Our target is a bacterial mRNA interferase, a type of toxin that cleaves messenger RNA. The site we care about combines helices, strands and loops, and our binder is a 67-residue miniprotein that meets it with two helices.

Here is the target: MSSSAAREIRRGDIYWLDSDETGGAIPGIPHPHVVVQDDVFNRSRIASVVVCALSSNLKRIKEPGNVLLEVGEGGLEKPSIVLVSQISAVDKARLGPYIGALSAERVEQILSGLRFQQASFFKR

And here is the starting binder: MLEFVKELKKEYKTYYAFFLFGINQLAEENPEPELIKLFIELIEAAEKGNKKIEKIFDEIEKILEAQ

Backbone model:
Amino acid sequence: MSSSAAREIRRGDIYWLDSDETGGAIPGIPHPHVVVQDDVFNRSRIASVVVCALSSNLKRIKEPGNVLLEVGEGGLEKPSIVLVSQISAVDKARLGPYIGALSAERVEQILSGLRFQQASFFKR
Amino acid sequence: MLEFVKELKKEYKTYYAFFLFGINQLAEENPEPELIKLFIELIEAAEKGNKKIEKIFDEIEKILEAQ
Repeated sequence: MSSSAAREIRRGDIYWLDSDETGGAIPGIPHPHVVVQDDVFNRSRIASVVVCALSSNLKRIKEPGNVLLEVGEGGLEKPSIVLVSQISAVDKARLGPYIGALSAERVEQILSGLRFQQASFFKR
Repeated sequence: MLEFVKELKKEYKTYYAFFLFGINQLAEENPEPELIKLFIELIEAAEKGNKKIEKIFDEIEKILEAQ
């Protein structure tokens, strides 16, 4: 039997990032990230994907634009904060195991927070 | 919109994640196939450090000015 096929990356998908601070087999993936890249680019030949880090530190909801995800959302086992200030461009090949997917409504909330952060950044 | 493209042009070397996200926003607002193709080419040029990125930006700006 062949290995499992690569999963198609879609906006709102949550993945472990395999190589952030540790090797893949020793401790688990360092922490989850949500894909915030439009599917027109996810399906394209570009190598990059835009993601935002998630944090279990719930006090970070106080930071502007962050979004609280409830337990069970996107396959997450505990409540998490999407950190709109920790946006990254990573190689699609670096994405670790798939965790789950967020609703379209949650994706829109995250995009709104990212737009706020981007606007503030360009006014600096 | 044109001003936003000019901001991305200034920042693509320094803050690549915001550059890439900004192109995603442009694609959402400008779904015309010609522009989408140019956005994909722009990202590829940026990934490879290709000097054609300036010409691609110029073409995008021209199309947006015509709107």

The binder's first helix runs from target Phe121 and Phe122, past Ile87, to Phe41. Its second helix also meets target Phe41, along with the stretch from Ser44 to Ser48. All the structures and binding outcomes we discuss are computed, and none has been measured. Each design makes one replacement in the best binder so far, which we call the baseline.

## Design 1: Ile23→Glu

We begin with Ile23→Glu, in the first helix, where the isoleucine rests against target Phe41. Predicted binding after this replacement deteriorates sharply. The model cannot place the binder reliably, so we have no new contacts to inspect. Burying a charge beside an aromatic ring is probably costly.

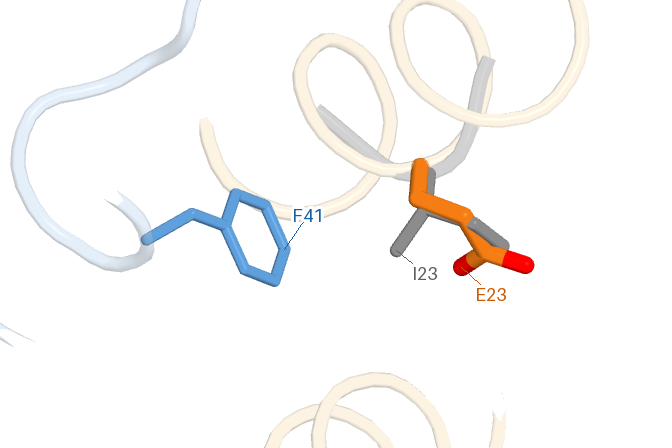
Ile23→Glu, with the old side chain in gray, the new one in orange and target Phe41 in blue. These views use one predicted model apiece and draw its polar contacts as dashes; the description keeps to bonds found in a majority of the models.

## Design 2: Asn24→Tyr

Next door, binder Asn24 touches target Gln37 and Phe41 and hydrogen-bonds to the backbone of Asp38. For Asn24→Tyr, computed binding is lower. The tyrosine hydrogen-bonds to target Gln37 and reaches Val50, but gives up the backbone bond. The ring may be too bulky to sit comfortably here.

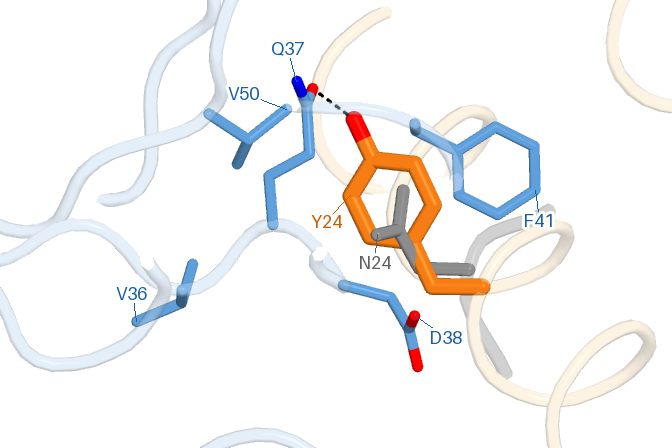
Asn24→Tyr among target Val36, Gln37, Asp38, Phe41 and Val50.

## Design 3: Glu47→Arg

On the second helix, binder Glu47 lies against target Ile46 and Ala47, hydrogen-bonding to the backbone of Ala47 and Ser48 and to the Ser48 side chain. Glu47→Arg, placed in the baseline, leaves predicted binding about where it was. The arginine trades those contacts for a salt bridge with target Asp91, perhaps an even exchange. We keep the glutamate.

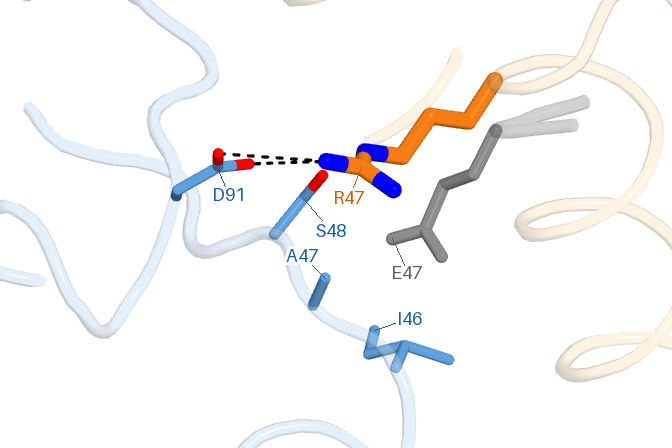
Glu47→Arg with target Ile46, Ala47, Ser48 and Asp91.

## Design 4: Asn24→Ala

Asn24→Ala removes the amide that bonds to the backbone of target Asp38. It would seem that this leaves modelled affinity roughly unchanged, and the baseline stands. Alanine touches target Asp38 and Phe41. Elsewhere, binder Phe18, Phe21 and Ile40 gain contacts, while Phe18 loses its backbone hydrogen bond to target Gln118. The amide appears dispensable when its substitute is small.

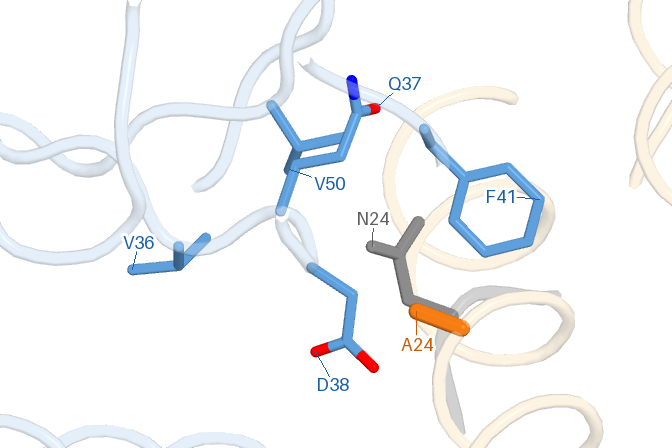
Asn24→Ala beside target Gln37, Asp38 and Phe41.

## Design 5: Asn24→Lys

Now consider a long, positive side chain in that same spot against target Gln37 and Phe41. Given Asn24→Lys, the variant is expected to fall far short of the baseline in binding. No trustworthy arrangement of the complex emerges. Plausibly, the site has neither room for lysine nor enough water around its charge.

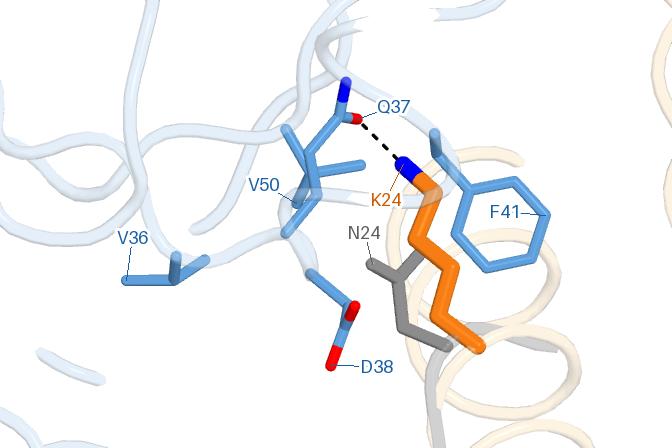
Asn24→Lys near target Gln37, Asp38 and Phe41.

## Design 6: Glu47→Met

Glu47→Met takes away the carboxylate that bonds to target Ala47 and Ser48. This is expected to leave binding much as it is, so we do not carry it forward. Methionine only grazes target Ile46, Ala47 and Ser48, while binder Phe18, Phe21 and Asn24 pick up contacts. Either those compensate, or the glutamate's hydrogen bonds contribute little overall.

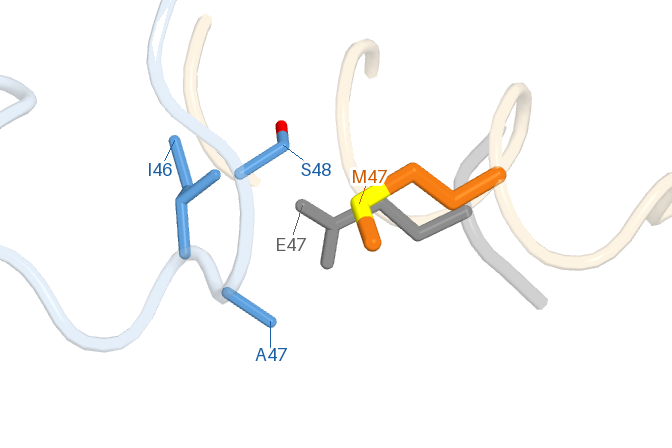
Glu47→Met alongside target Ile46, Ala47 and Ser48.

## Design 7: Glu47→Tyr

What about a ring in place of that glutamate, next to target Ile46, Ala47 and Ser48? After Glu47→Tyr, predicted binding deteriorates. The tyrosine contacts target Ala47 and hydrogen-bonds to Asp91, and binder Tyr16 gains a bond to target Ser48. Since arginine and methionine also forfeit the original hydrogen bonds, the rigid ring is the likelier problem.

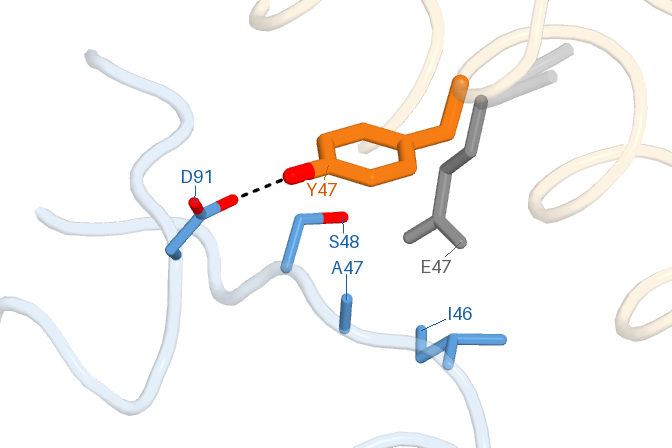
Glu47→Tyr with target Ile46, Ala47, Ser48 and Asp91.

## Design 8: Phe39→Tyr

Binder Phe39, on the second helix, leans on target Phe41. For Phe39→Tyr, which adds just a hydroxyl, computed binding is much higher, and this becomes our baseline. The tyrosine leans on the same Phe41, so the contacts do not explain the gain. Perhaps the hydroxyl suits a partly exposed position.

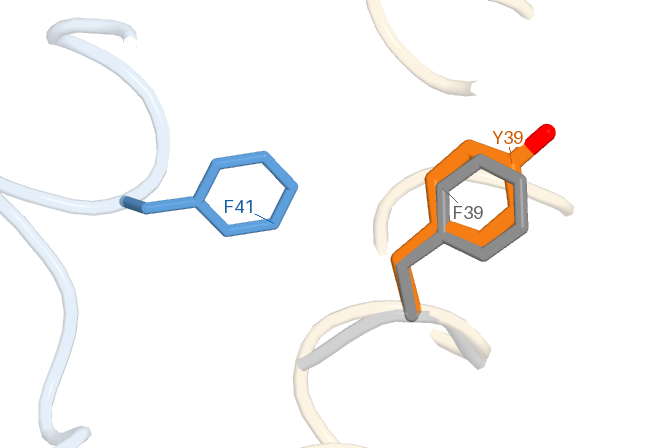
Phe39→Tyr next to target Phe41.

## Design 9: Glu61→Ile

With Tyr39 in place, we turn to binder Glu61, far along the second helix and without lasting target contact. Putting Glu61→Ile into the baseline leaves predicted binding essentially where it was, so the glutamate stays. Isoleucine also remains clear of the target, which may be why little changes, although binder Tyr15, Phe18 and Asn24 gain contacts.

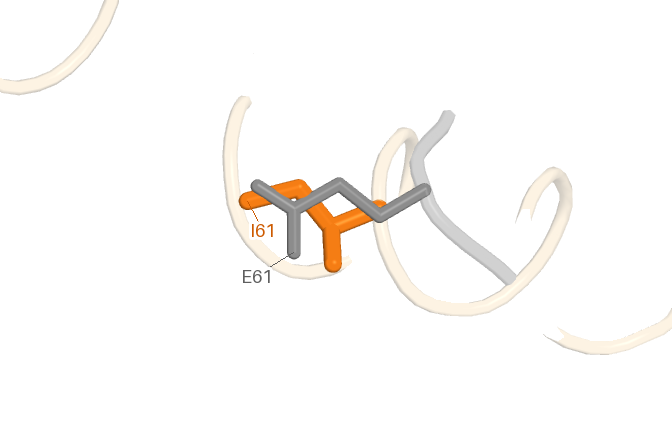
Glu61→Ile, with no target residue close enough to draw.

## Design 10: Leu20→Ser

In the baseline, Leu20 of the first helix sits against target Ser48 and Val50. Leu20→Ser would seem to leave modelled affinity about level, and we keep the leucine. Serine just brushes target Gln37 and Val50. Binder Glu47 settles against target Ser48, while binder Phe4 and Glu7 let go of target Phe122. The leucine's bulk appears not to be essential.

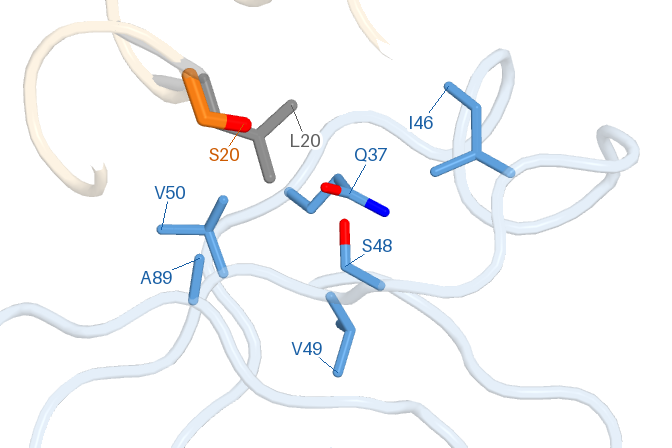
Leu20→Ser among target Gln37, Ile46, Ser48, Val49, Val50 and Ala89.

## Design 11: Glu7→Asn

Early in the first helix, binder Glu7 touches target Phe122. Given Glu7→Asn, the variant is expected to roughly equal the baseline in binding, and it is set aside. The shorter, neutral asparagine touches the same ring, suggesting that this contact does not depend on charge.

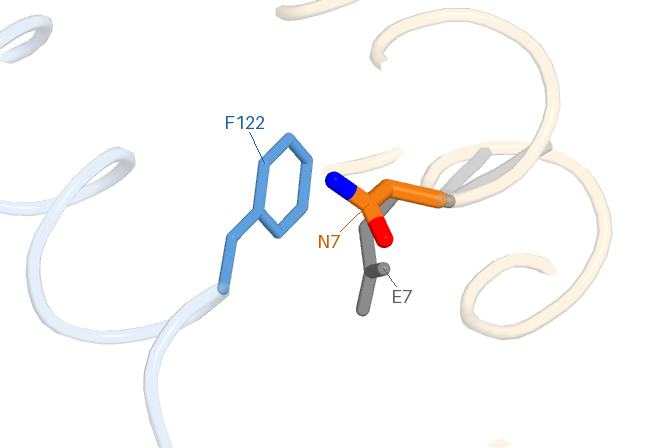
Glu7→Asn beside target Phe122.

## Design 12: Tyr15→Met

Binder Tyr15, also on the first helix, rests on target Phe121. Tyr15→Met is expected to improve binding, and it joins Tyr39 in the baseline. Methionine reaches both target Phe121 and Phe122. Binder Thr14 now meets the first of these rings and Phe18 the second, while binder Phe4 and Glu7 lose their contacts there. A flexible, nonpolar side chain probably fits this aromatic pair more closely than tyrosine does.

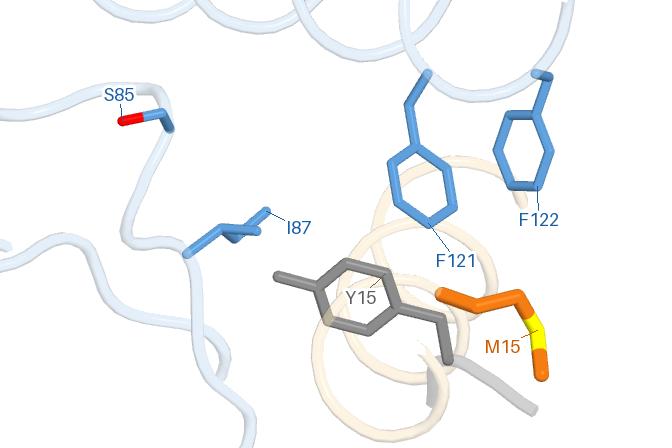
Tyr15→Met with target Ser85, Ile87, Phe121 and Phe122.

## Design 13: Glu61→Ile with Met15

We meet Glu61→Ile again, now alongside Met15, and the glutamate still has no stable contact with the target. Predicted binding after the replacement deteriorates greatly. Isoleucine makes no lasting contact either. Binder Ile23 regains target Phe41 and binder Glu47 eases away from target Ser48, but these shifts hardly explain the drop. A replacement tolerated in one background need not be tolerated in another.

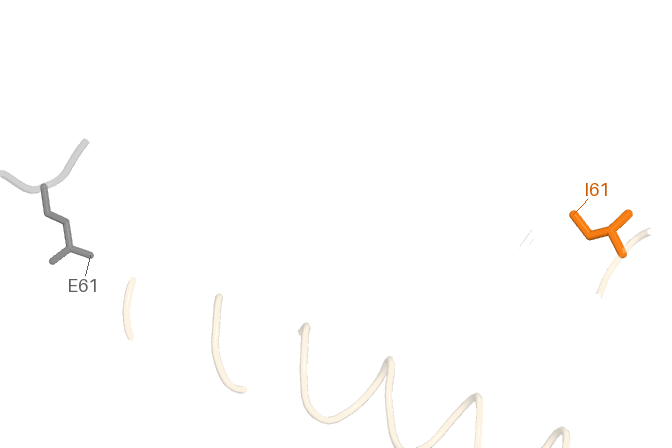
Glu61→Ile, with the old binder laid onto the new pose and no target residue near enough to draw.

## Design 14: Glu44→Trp

Binder Glu44, on the second helix, lies along target Arg45 and forms a salt bridge with it. For Glu44→Trp, computed binding is far lower. Tryptophan still touches the arginine but cannot offer an opposite charge. Binder Ile40 also loses that arginine, and contacts around target Phe121 and Phe122 rearrange. The missing salt bridge is the most likely cause.

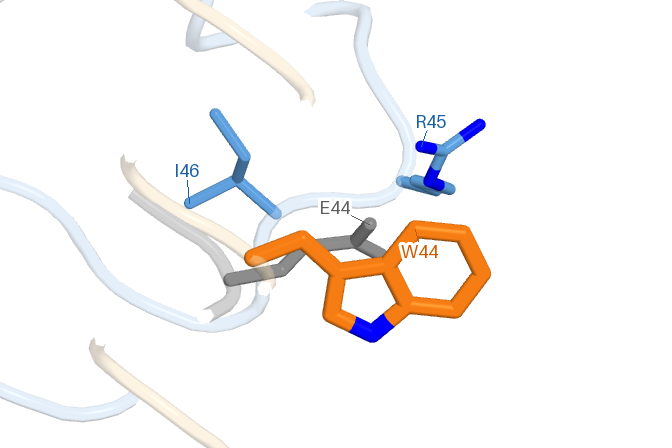
Glu44→Trp beside target Arg45 and Ile46.

## Design 15: Tyr39→Arg

Let us return to binder Tyr39 and its neighbour, target Phe41. Tyr39→Arg, placed in the baseline, shifts predicted binding unfavorably. Arginine still contacts Phe41. Meanwhile, binder Glu28 gains a salt bridge with target Arg11 but approaches the like charge of target Asp38. That repulsion may matter, or arginine may simply match Phe41 less well than tyrosine does.

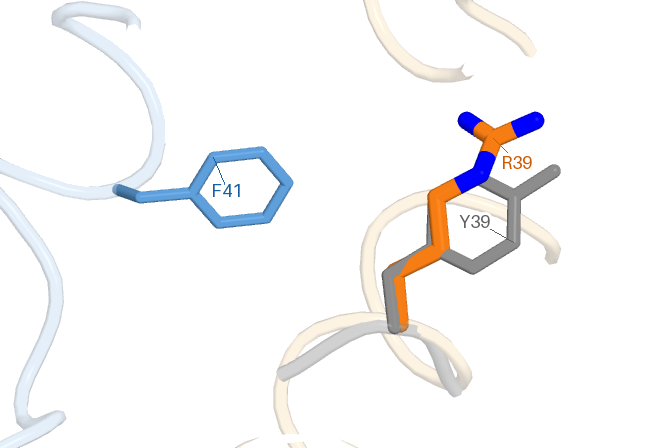
Tyr39→Arg next to target Phe41.

## Design 16: Ile43→Phe

One turn along the helix, binder Ile43 nestles against target Phe41 and Ile46. It would seem that Ile43→Phe leaves predicted affinity about where it was, so isoleucine stays. The ring keeps both partners and adds target Gln37 and Ser48, while binder Ile40 exchanges target Ser44 and Arg45 for Ile46. The gains and losses may cancel.

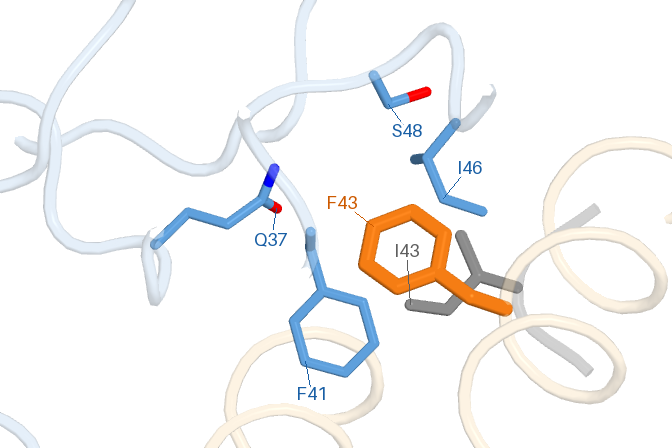
Ile43→Phe among target Gln37, Phe41, Ile46 and Ser48.

## Design 17: Phe18→Trp

Binder Phe18, on the first helix, touches target Ile87, Gln117, Gln118, Phe121 and Phe122, with a backbone hydrogen bond to Gln118. Given Phe18→Trp, binding is expected to be on a par with the baseline, which we retain. Tryptophan reaches target Leu114 and keeps Ile87 and the glutamines, but leaves both phenylalanines. One nonpolar surface seems to stand in for another.

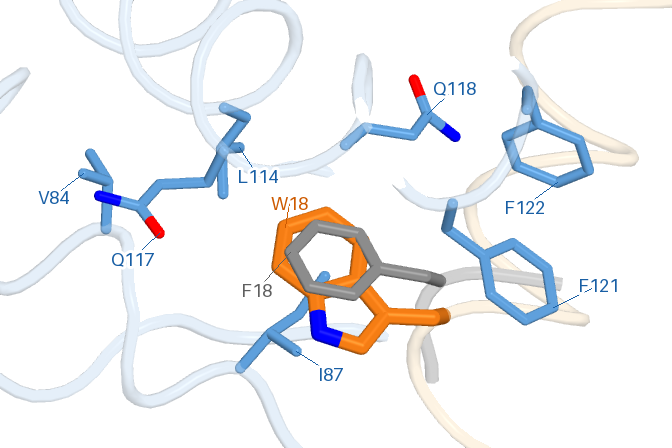
Phe18→Trp with target Val84, Ile87, Leu114, Gln117, Gln118, Phe121 and Phe122.

## Design 18: Asn24→Ile

Asn24→Ile puts a branched, nonpolar side chain where asparagine touches target Gln37 and Phe41 and bonds to the Asp38 backbone. It is expected to weaken binding severely. Isoleucine contacts those residues and target Val50, without the hydrogen bond, and binder Phe18 loses its backbone bond to target Gln118. Alanine lost both bonds at no apparent cost in an earlier baseline, so awkward bulk is the likelier explanation.

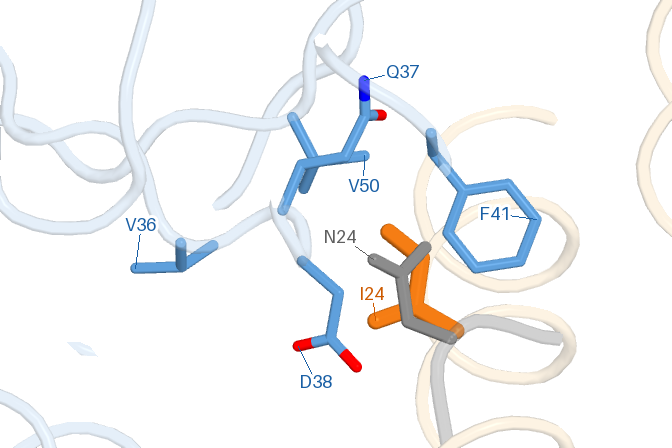
Asn24→Ile among target Val36, Gln37, Asp38, Phe41 and Val50.

## What this target wants

The best design of the series carries Phe39→Tyr and Tyr15→Met, and it is predicted, with a confidently modelled interface, to bind far better than the start.

Here is its sequence: MLEFVKELKKEYKTMYAFFLFGINQLAEENPEPELIKLYIELIEAAEKGNKKIEKIFDEIEKILEAQ

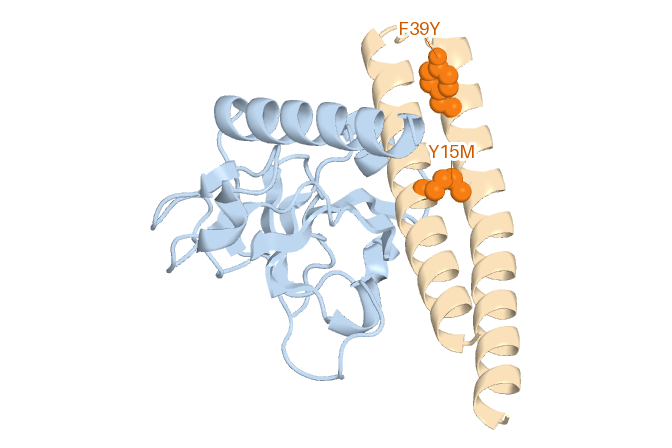
The whole final complex, with the target pale blue, the binder pale orange and binder Met15 and Tyr39 as orange spheres.

So what do the predictions favor? Along the binder's first helix, they favor nonpolar cover for the target's hydrophobic surface. That means a flexible methionine at position 15 against target Phe121 and Phe122, and either phenylalanine or tryptophan at 18 against target Ile87. Binder Ala17 and Phe21 also cover this region, though neither is varied here.

Around target Phe41, they favor tyrosine at binder position 39 over phenylalanine or arginine, isoleucine over glutamate at 23, and isoleucine or phenylalanine about equally at 43. Position 24 does best with something compact, asparagine or alanine. At 44, the preference is for glutamate, paired with target Arg45. Binder positions 7 and 20 accept the smaller polar residues tried, and 47 accepts flexible side chains regardless of charge.

Finally, the predictions warn against tyrosine, lysine or isoleucine at binder position 24, tryptophan at 44 and tyrosine at 47. They also favor keeping Glu61 once Met15 is present, even though it lies away from the interface. Extra contacts alone do not ensure stronger predicted binding, so judge each side chain by its shape, its charge and the binder it sits in.